# Minibinder variants against a Cellvibrio CinA domain protein

The target is a CinA C-terminal domain-containing protein from an unclassified Cellvibrio.

Target sequence: MNSVEDIINFLNQHNLSVTTAESCTAGLVAAMMASVSGCGSALQCGYVVYTEEAKKSCLGVSLQTIQAFGLTSEEVAREMAIGALHKCSSQLIVAITGTAESDDCLNGIICFAYALRTQSGYRLLSETNSFSGSRNEVINAAAMHAILSLPTIYEKIQSFPEIKATTSEQALSEQALSGKEPLE

Starting binder: MEEKEKALKEFAKEMVKYDLIFKDFWELAEEYFKKRGLPFGPKEIPIEVIERTYLIMKELRKKLNQ

This is the structural model for those sequences.
Amino acid sequence: MNSVEDIINFLNQHNLSVTTAESCTAGLVAAMMASVSGCGSALQCGYVVYTEEAKKSCLGVSLQTIQAFGLTSEEVAREMAIGALHKCSSQLIVAITGTAESDDCLNGIICFAYALRTQSGYRLLSETNSFSGSRNEVINAAAMHAILSLPTIYEKIQSFPEIKATTSEQALSEQALSGKEPLE
Amino acid sequence: MEEKEKALKEFAKEMVKYDLIFKDFWELAEEYFKKRGLPFGPKEIPIEVIERTYLIMKELRKKLNQ
């Protein structure tokens, strides 16, 4: 699929609504989708969380994750996607964080995360890509990459394990049964 | 330090099957350590060790998906 129009048609044909969580692209993914007739069934919501504080307060990205991996990381993108997932009803979440321009090795490095909602939880896929060019060229390429990737991501993510909404409780329950709890 | 790092590695091995985001890994690690009477956090374990342990866990998780 080679155009935003094709992607909107794909989303509509599969009854997939999208919510975006954007940092460096600053709402450009949502804007590109909204420029196409018929987008109203495809685009549900867009979050622009440009600052570290906005990622934490709006989408619940943890301080520990930012400290451990930095803002340009798949780990932050994954938490942005899950934060948005919990705040909307969309089937697909697209999250983008990265460095459009810098003097260091992160220049042009953009991290993406995609979440697919399931009946009991979600599936999660993330990737990192490098883009060349000016700040604006990187931002536009990253936004277009995210949109044009959606059909391939949708098919690929189907084979990923489901992460159930109760996974944390299940893990804690199994941990409690390990026999490693202190005696009273 | 060695006791805490060993506990973190044991925890991470148990968590491979859950495909955790880092936020969940951290929160569950806190509970795991609490139950064992051990403190958890970057003051107790260098952040680089926590990062590396998580990334190894994620790499092992990716192999299970293959």

All structures and binding changes described here are computational predictions, not experimental observations.

## F22S

What happens when F22, in the binder's second helix, becomes serine?

The change is computed to be strongly unfavorable. F22 packs against target Q64, T65, A68 and F69, whereas the serine variant has no reliable binding pose. A small hydroxyl side chain probably cannot replace the ring's broad nonpolar surface. The starting design remains the parent.

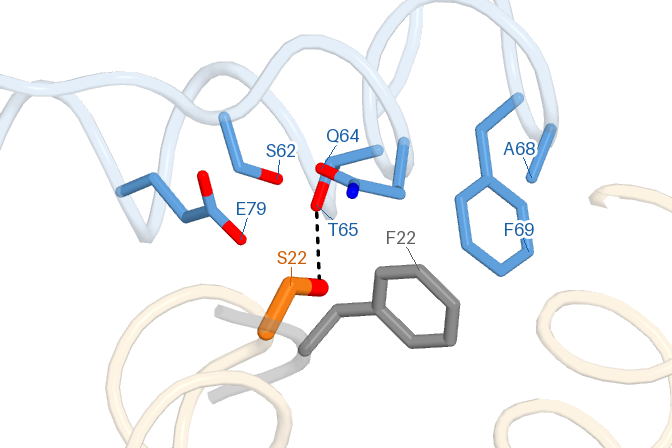
F22S near target Q64, T65, A68 and F69, with the old side chain gray, the new one orange and target residues blue. Only one of the repeated predictions is pictured each time, with dashes for its possible hydrogen bonds; the discussion ignores those that don't recur across predictions.

## L20Y/D24Q

How does the binder fare with L20Y in a loop and D24Q in helix 2?

This pair is computed to be highly unfavorable and is dropped. In the parent, L20 only grazes target R78, and D24 only grazes target S168. Such light contacts do not explain why the variant cannot be placed confidently, and neither change can be singled out.

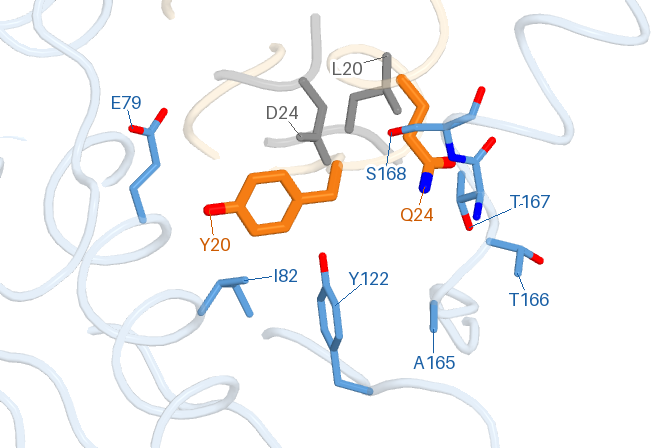
L20Y/D24Q overlaid on the parent's pose, near target I82, Y122, T167 and S168.

## E10D

Does shortening the acidic side chain at position 10, in helix 1, matter?

E10D is computed to be about neutral, so the parent stays. E10 forms a salt bridge with target K180, while the shorter aspartate makes no persistent contact. That bridge apparently contributes little.

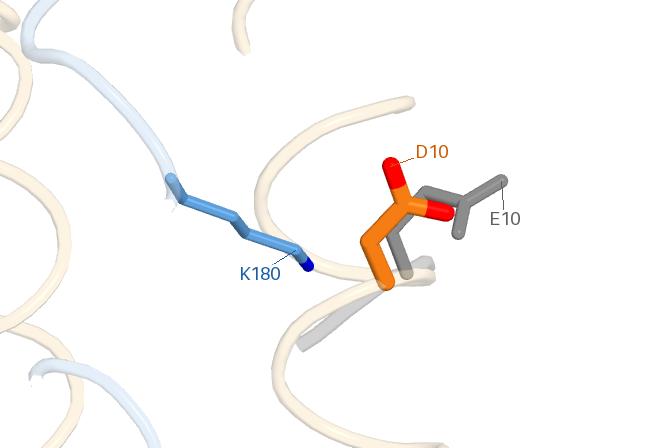
E10D beside target K180.

## K35V

What does valine do in place of K35 in helix 2?

The result is computed to be very unfavorable, and K35 is retained. The lysine merely brushes target L172 and P182, yet the variant has no dependable pose. The contacts leave this unexplained, although valine's branched side chain is generally less suited to a helix.

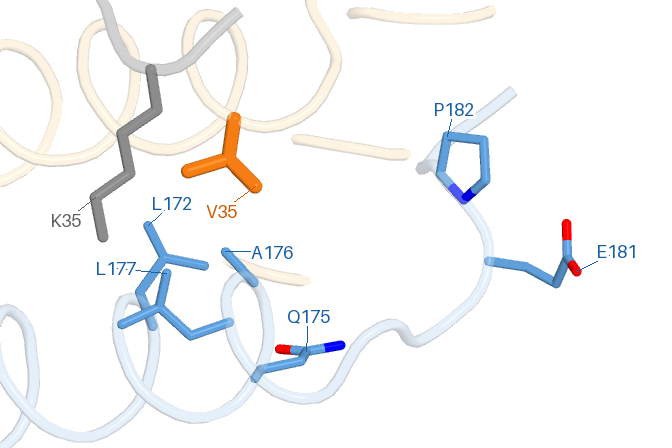
K35V near target L172, A176 and P182.

## F11Y

What follows from adding a hydroxyl to F11 in helix 1?

Predicted binding is essentially unchanged, and F11Y is not adopted. F11 has no lasting target contact, and tyrosine only just reaches target Q175, probably too lightly to matter.

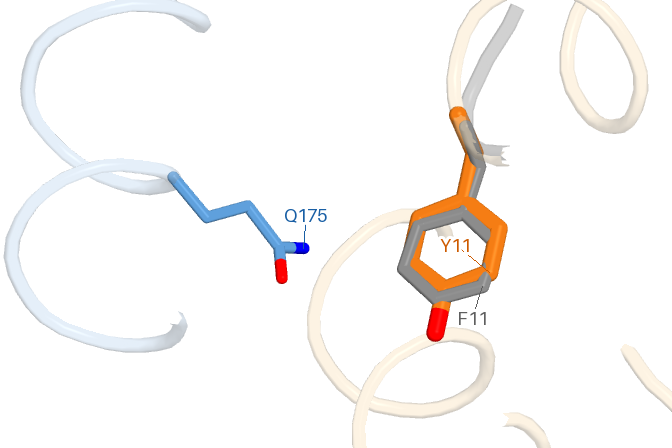
F11Y beside target Q175.

## Y18R

Can arginine stand in for the binder's loop residue Y18?

Y18R is computed to be strongly unfavorable and is discarded. Tyrosine lies against target T167 and A171 and hydrogen-bonds to E174. With arginine, no trustworthy pose emerges. A long, charged side chain may sit poorly against these small, uncharged residues, even with an acid nearby.

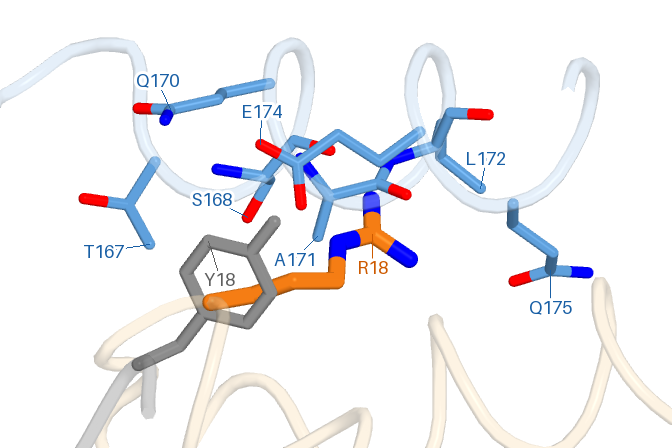
Y18R superimposed on the parent's pose, near target T167, A171 and E174.

## I21L

What is the effect of swapping isoleucine for its isomer at loop position 21?

I21L is computed to be favorable and becomes the parent. Both side chains pack against target R78, E79 and I82, while binder Y54 loses its contact with target E75. The contacts do not explain the gain. Leucine branches farther from the backbone and may fit better between I82 and the hydrocarbon stems of the charged residues.

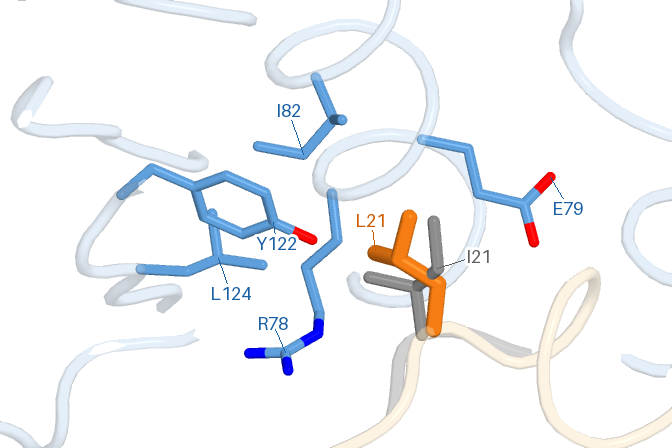
I21L among target R78, E79, I82, Y122 and L124.

## F22Q

How does glutamine perform at binder position 22?

It is computed to be highly unfavorable, and F22 stays. The ring's packing on target Q64, T65, A68 and F69 again gives way to an uncertain pose. Glutamine reaches farther than serine, so length without a flat, nonpolar face seems insufficient.

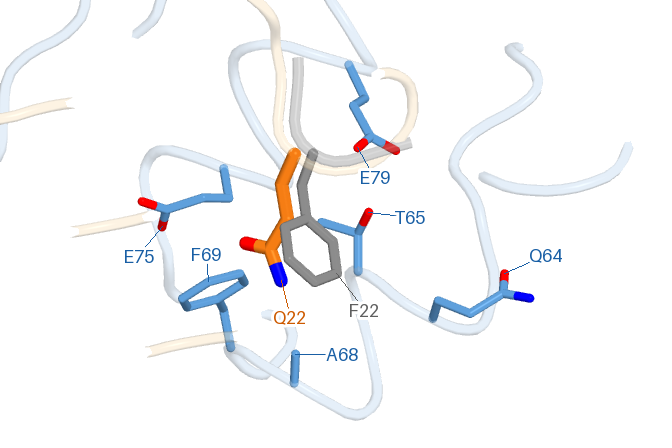
F22Q overlaid on the parent's pose, near target Q64, T65, A68 and F69.

## K17Y/K23N

What if two binder lysines are replaced, with K17Y in the loop and K23N in helix 2?

Together they are computed to be unfavorable, leaving the parent in place. Y17 loses the lysine's salt bridge to target E174 and finds no steady partner. Like K23, N23 hydrogen-bonds to the target's G60 backbone, packs on target E79 and bonds to it through its own backbone. It adds another hydrogen bond to E79 but no longer packs on target S62. Elsewhere, binder N65 loses contact with target P161. The losses may outweigh the new bond, but the two changes cannot be separated.

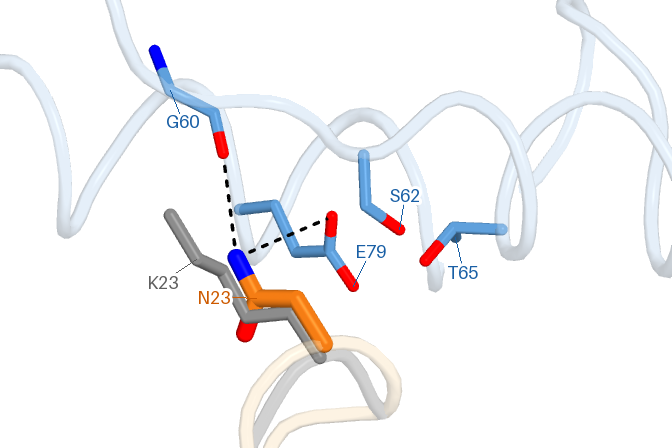
K23N near target G60, S62, T65 and E79.

## F22I

Is an aliphatic side chain a substitute for binder F22?

F22I is computed to be very unfavorable and is set aside. No convincing pose replaces the one in which phenylalanine covers target Q64, T65, A68 and F69. Isoleucine is hydrophobic too, which suggests that the ring's size and shape also matter.

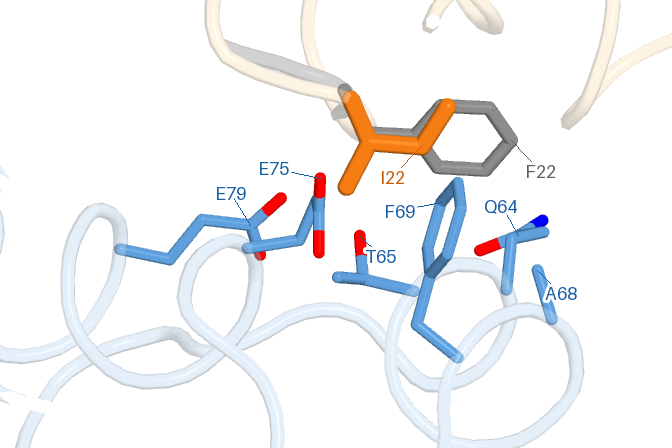
F22I laid over the parent's pose, near target Q64, T65, A68 and F69.

## L20R/K23M

What comes of adding a positive charge at binder position 20 while removing one at 23?

The combination is computed to be strongly unfavorable and is not kept. Parent L20 lightly touches target R78 and T167, while K23 engages target G60, S62 and E79. The variant's placement is unreliable. Methionine cannot form a side-chain hydrogen bond to the G60 backbone, and arginine might repel R78, but either change could be responsible.

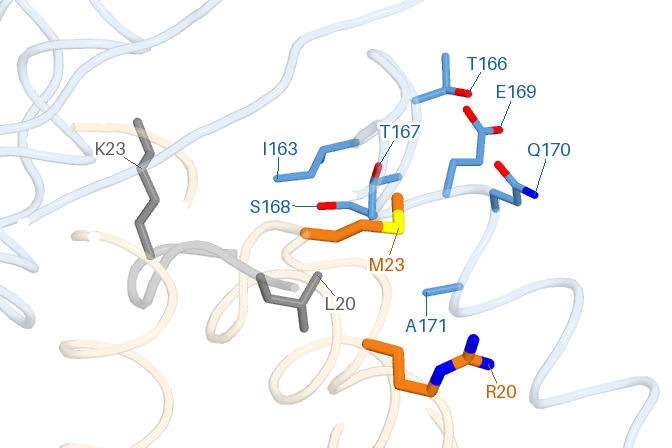
L20R/K23M superimposed on the parent's pose, near target I163, T166, T167 and S168.

## L21Q/F22R

How do polar side chains fare at binder positions 21 and 22 together?

This variant is computed to be highly unfavorable, and the parent stands. L21 packs on target R78, E79 and I82, and F22 on the patch around target F69. Replacing both leaves no credible pose, plausibly through lost hydrophobic packing. Every other F22 replacement is just as poorly tolerated, so this says little about Q21 alone.

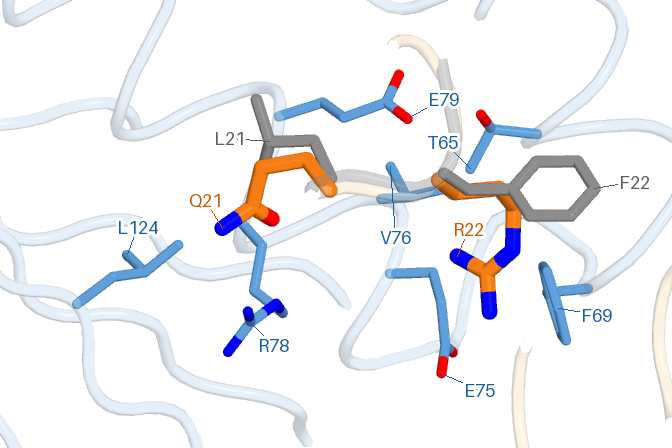
L21Q/F22R overlaid on the parent's pose, near target T65, F69, R78 and E79.

## Y18T/L55K

What results from pairing Y18T in the binder's loop with L55K in helix 3?

The pair is computed to be favorable and forms the new parent. T18 gives up tyrosine's packing and its hydrogen bond to target E174, only skimming target A171. K55 packs on target F69 as leucine did, presumably through its hydrocarbon stem. Binder I47 gains contact with target Q67, while binder K17, E31 and Y32 lose their contacts with target E174, L172 and Q175, respectively.

These contacts do not readily explain the gain, and neither change can take sole credit. Still, neither an aromatic residue at 18 nor the K17 salt bridge appears essential.

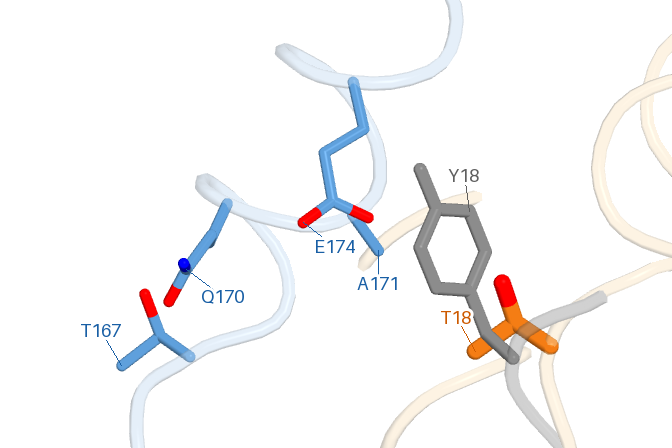
Y18T near target T167, Q170, A171 and E174.

## L28K

Does lysine also suit the place of L28, in helix 2?

L28K is computed to be very unfavorable, so leucine stays. L28 packs against target S168 and L172, whereas lysine makes no stable contact and the binder shifts position. A charged tip probably suits the nonpolar L172 poorly.

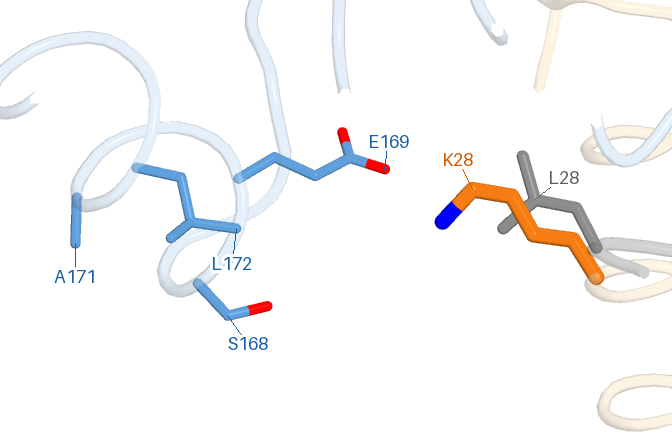
L28K near target S168, E169, A171 and L172.

## E51A

What happens when E51, in helix 3, is trimmed to alanine?

The change is computed to be favorable and is carried forward. Glutamate packs on target A68 and F69, while alanine touches only F69. The benefit may come from removing a carboxylate, which is costly to shield from water, from this nonpolar patch.

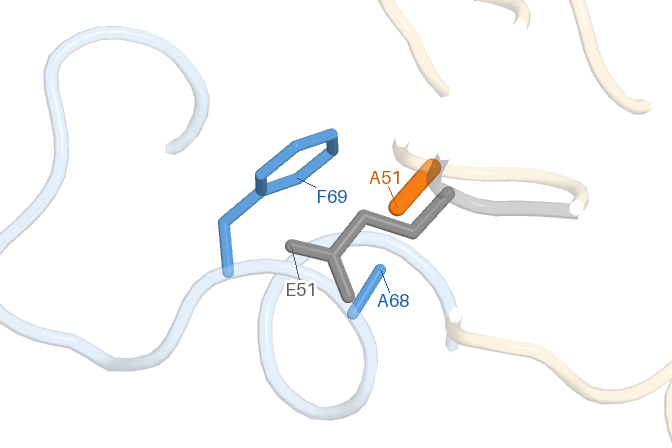
E51A beside target A68 and F69.

## What this target wants from a binder

The best design carries Y18T/I21L/E51A/L55K and is computed to be far more favorable than the start, with a confidently modelled interface.

Final binder: MEEKEKALKEFAKEMVKTDLLFKDFWELAEEYFKKRGLPFGPKEIPIEVIARTYKIMKELRKKLNQ

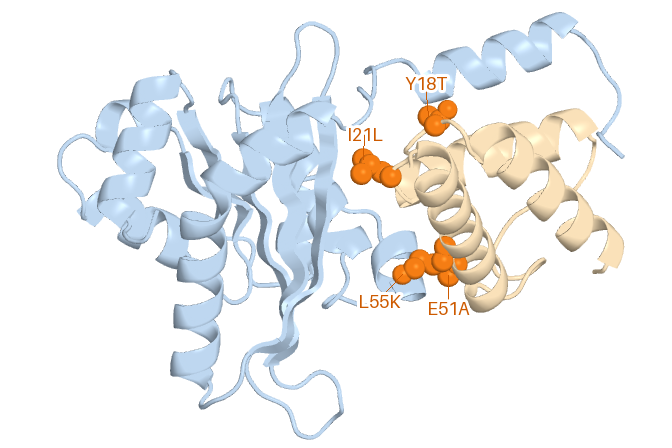
The final complex, with the target pale blue, the binder pale orange and side chains that differ from the start as orange spheres.

The predictions favor phenylalanine at binder position 22, covering target Q64, T65, A68 and F69. They also favor leucine at 21 against target R78, E79 and I82, and leucine at 28 against target S168 and L172. Beside target F69, small, uncharged alanine is preferred to glutamate at binder position 51.

Polar contacts accompany this packing. Binder K23 hydrogen-bonds to target G60 and E79, and binder D19 pairs with target R78, though neither is tested alone. T18 and K55 are supported only as a pair. In the final model, T18 rests on target T167, while K55 packs on target F69 and forms a salt bridge with E75.

The predictions argue against replacing binder F22, and against arginine at 18, lysine at 28 or valine at 35, where the final design's lysine packs on target A176. The tested pairs that alter L20 or K23 are also disfavored. Overall, well-fitted nonpolar side chains appear to matter more than the salt bridges to target E174 and K180.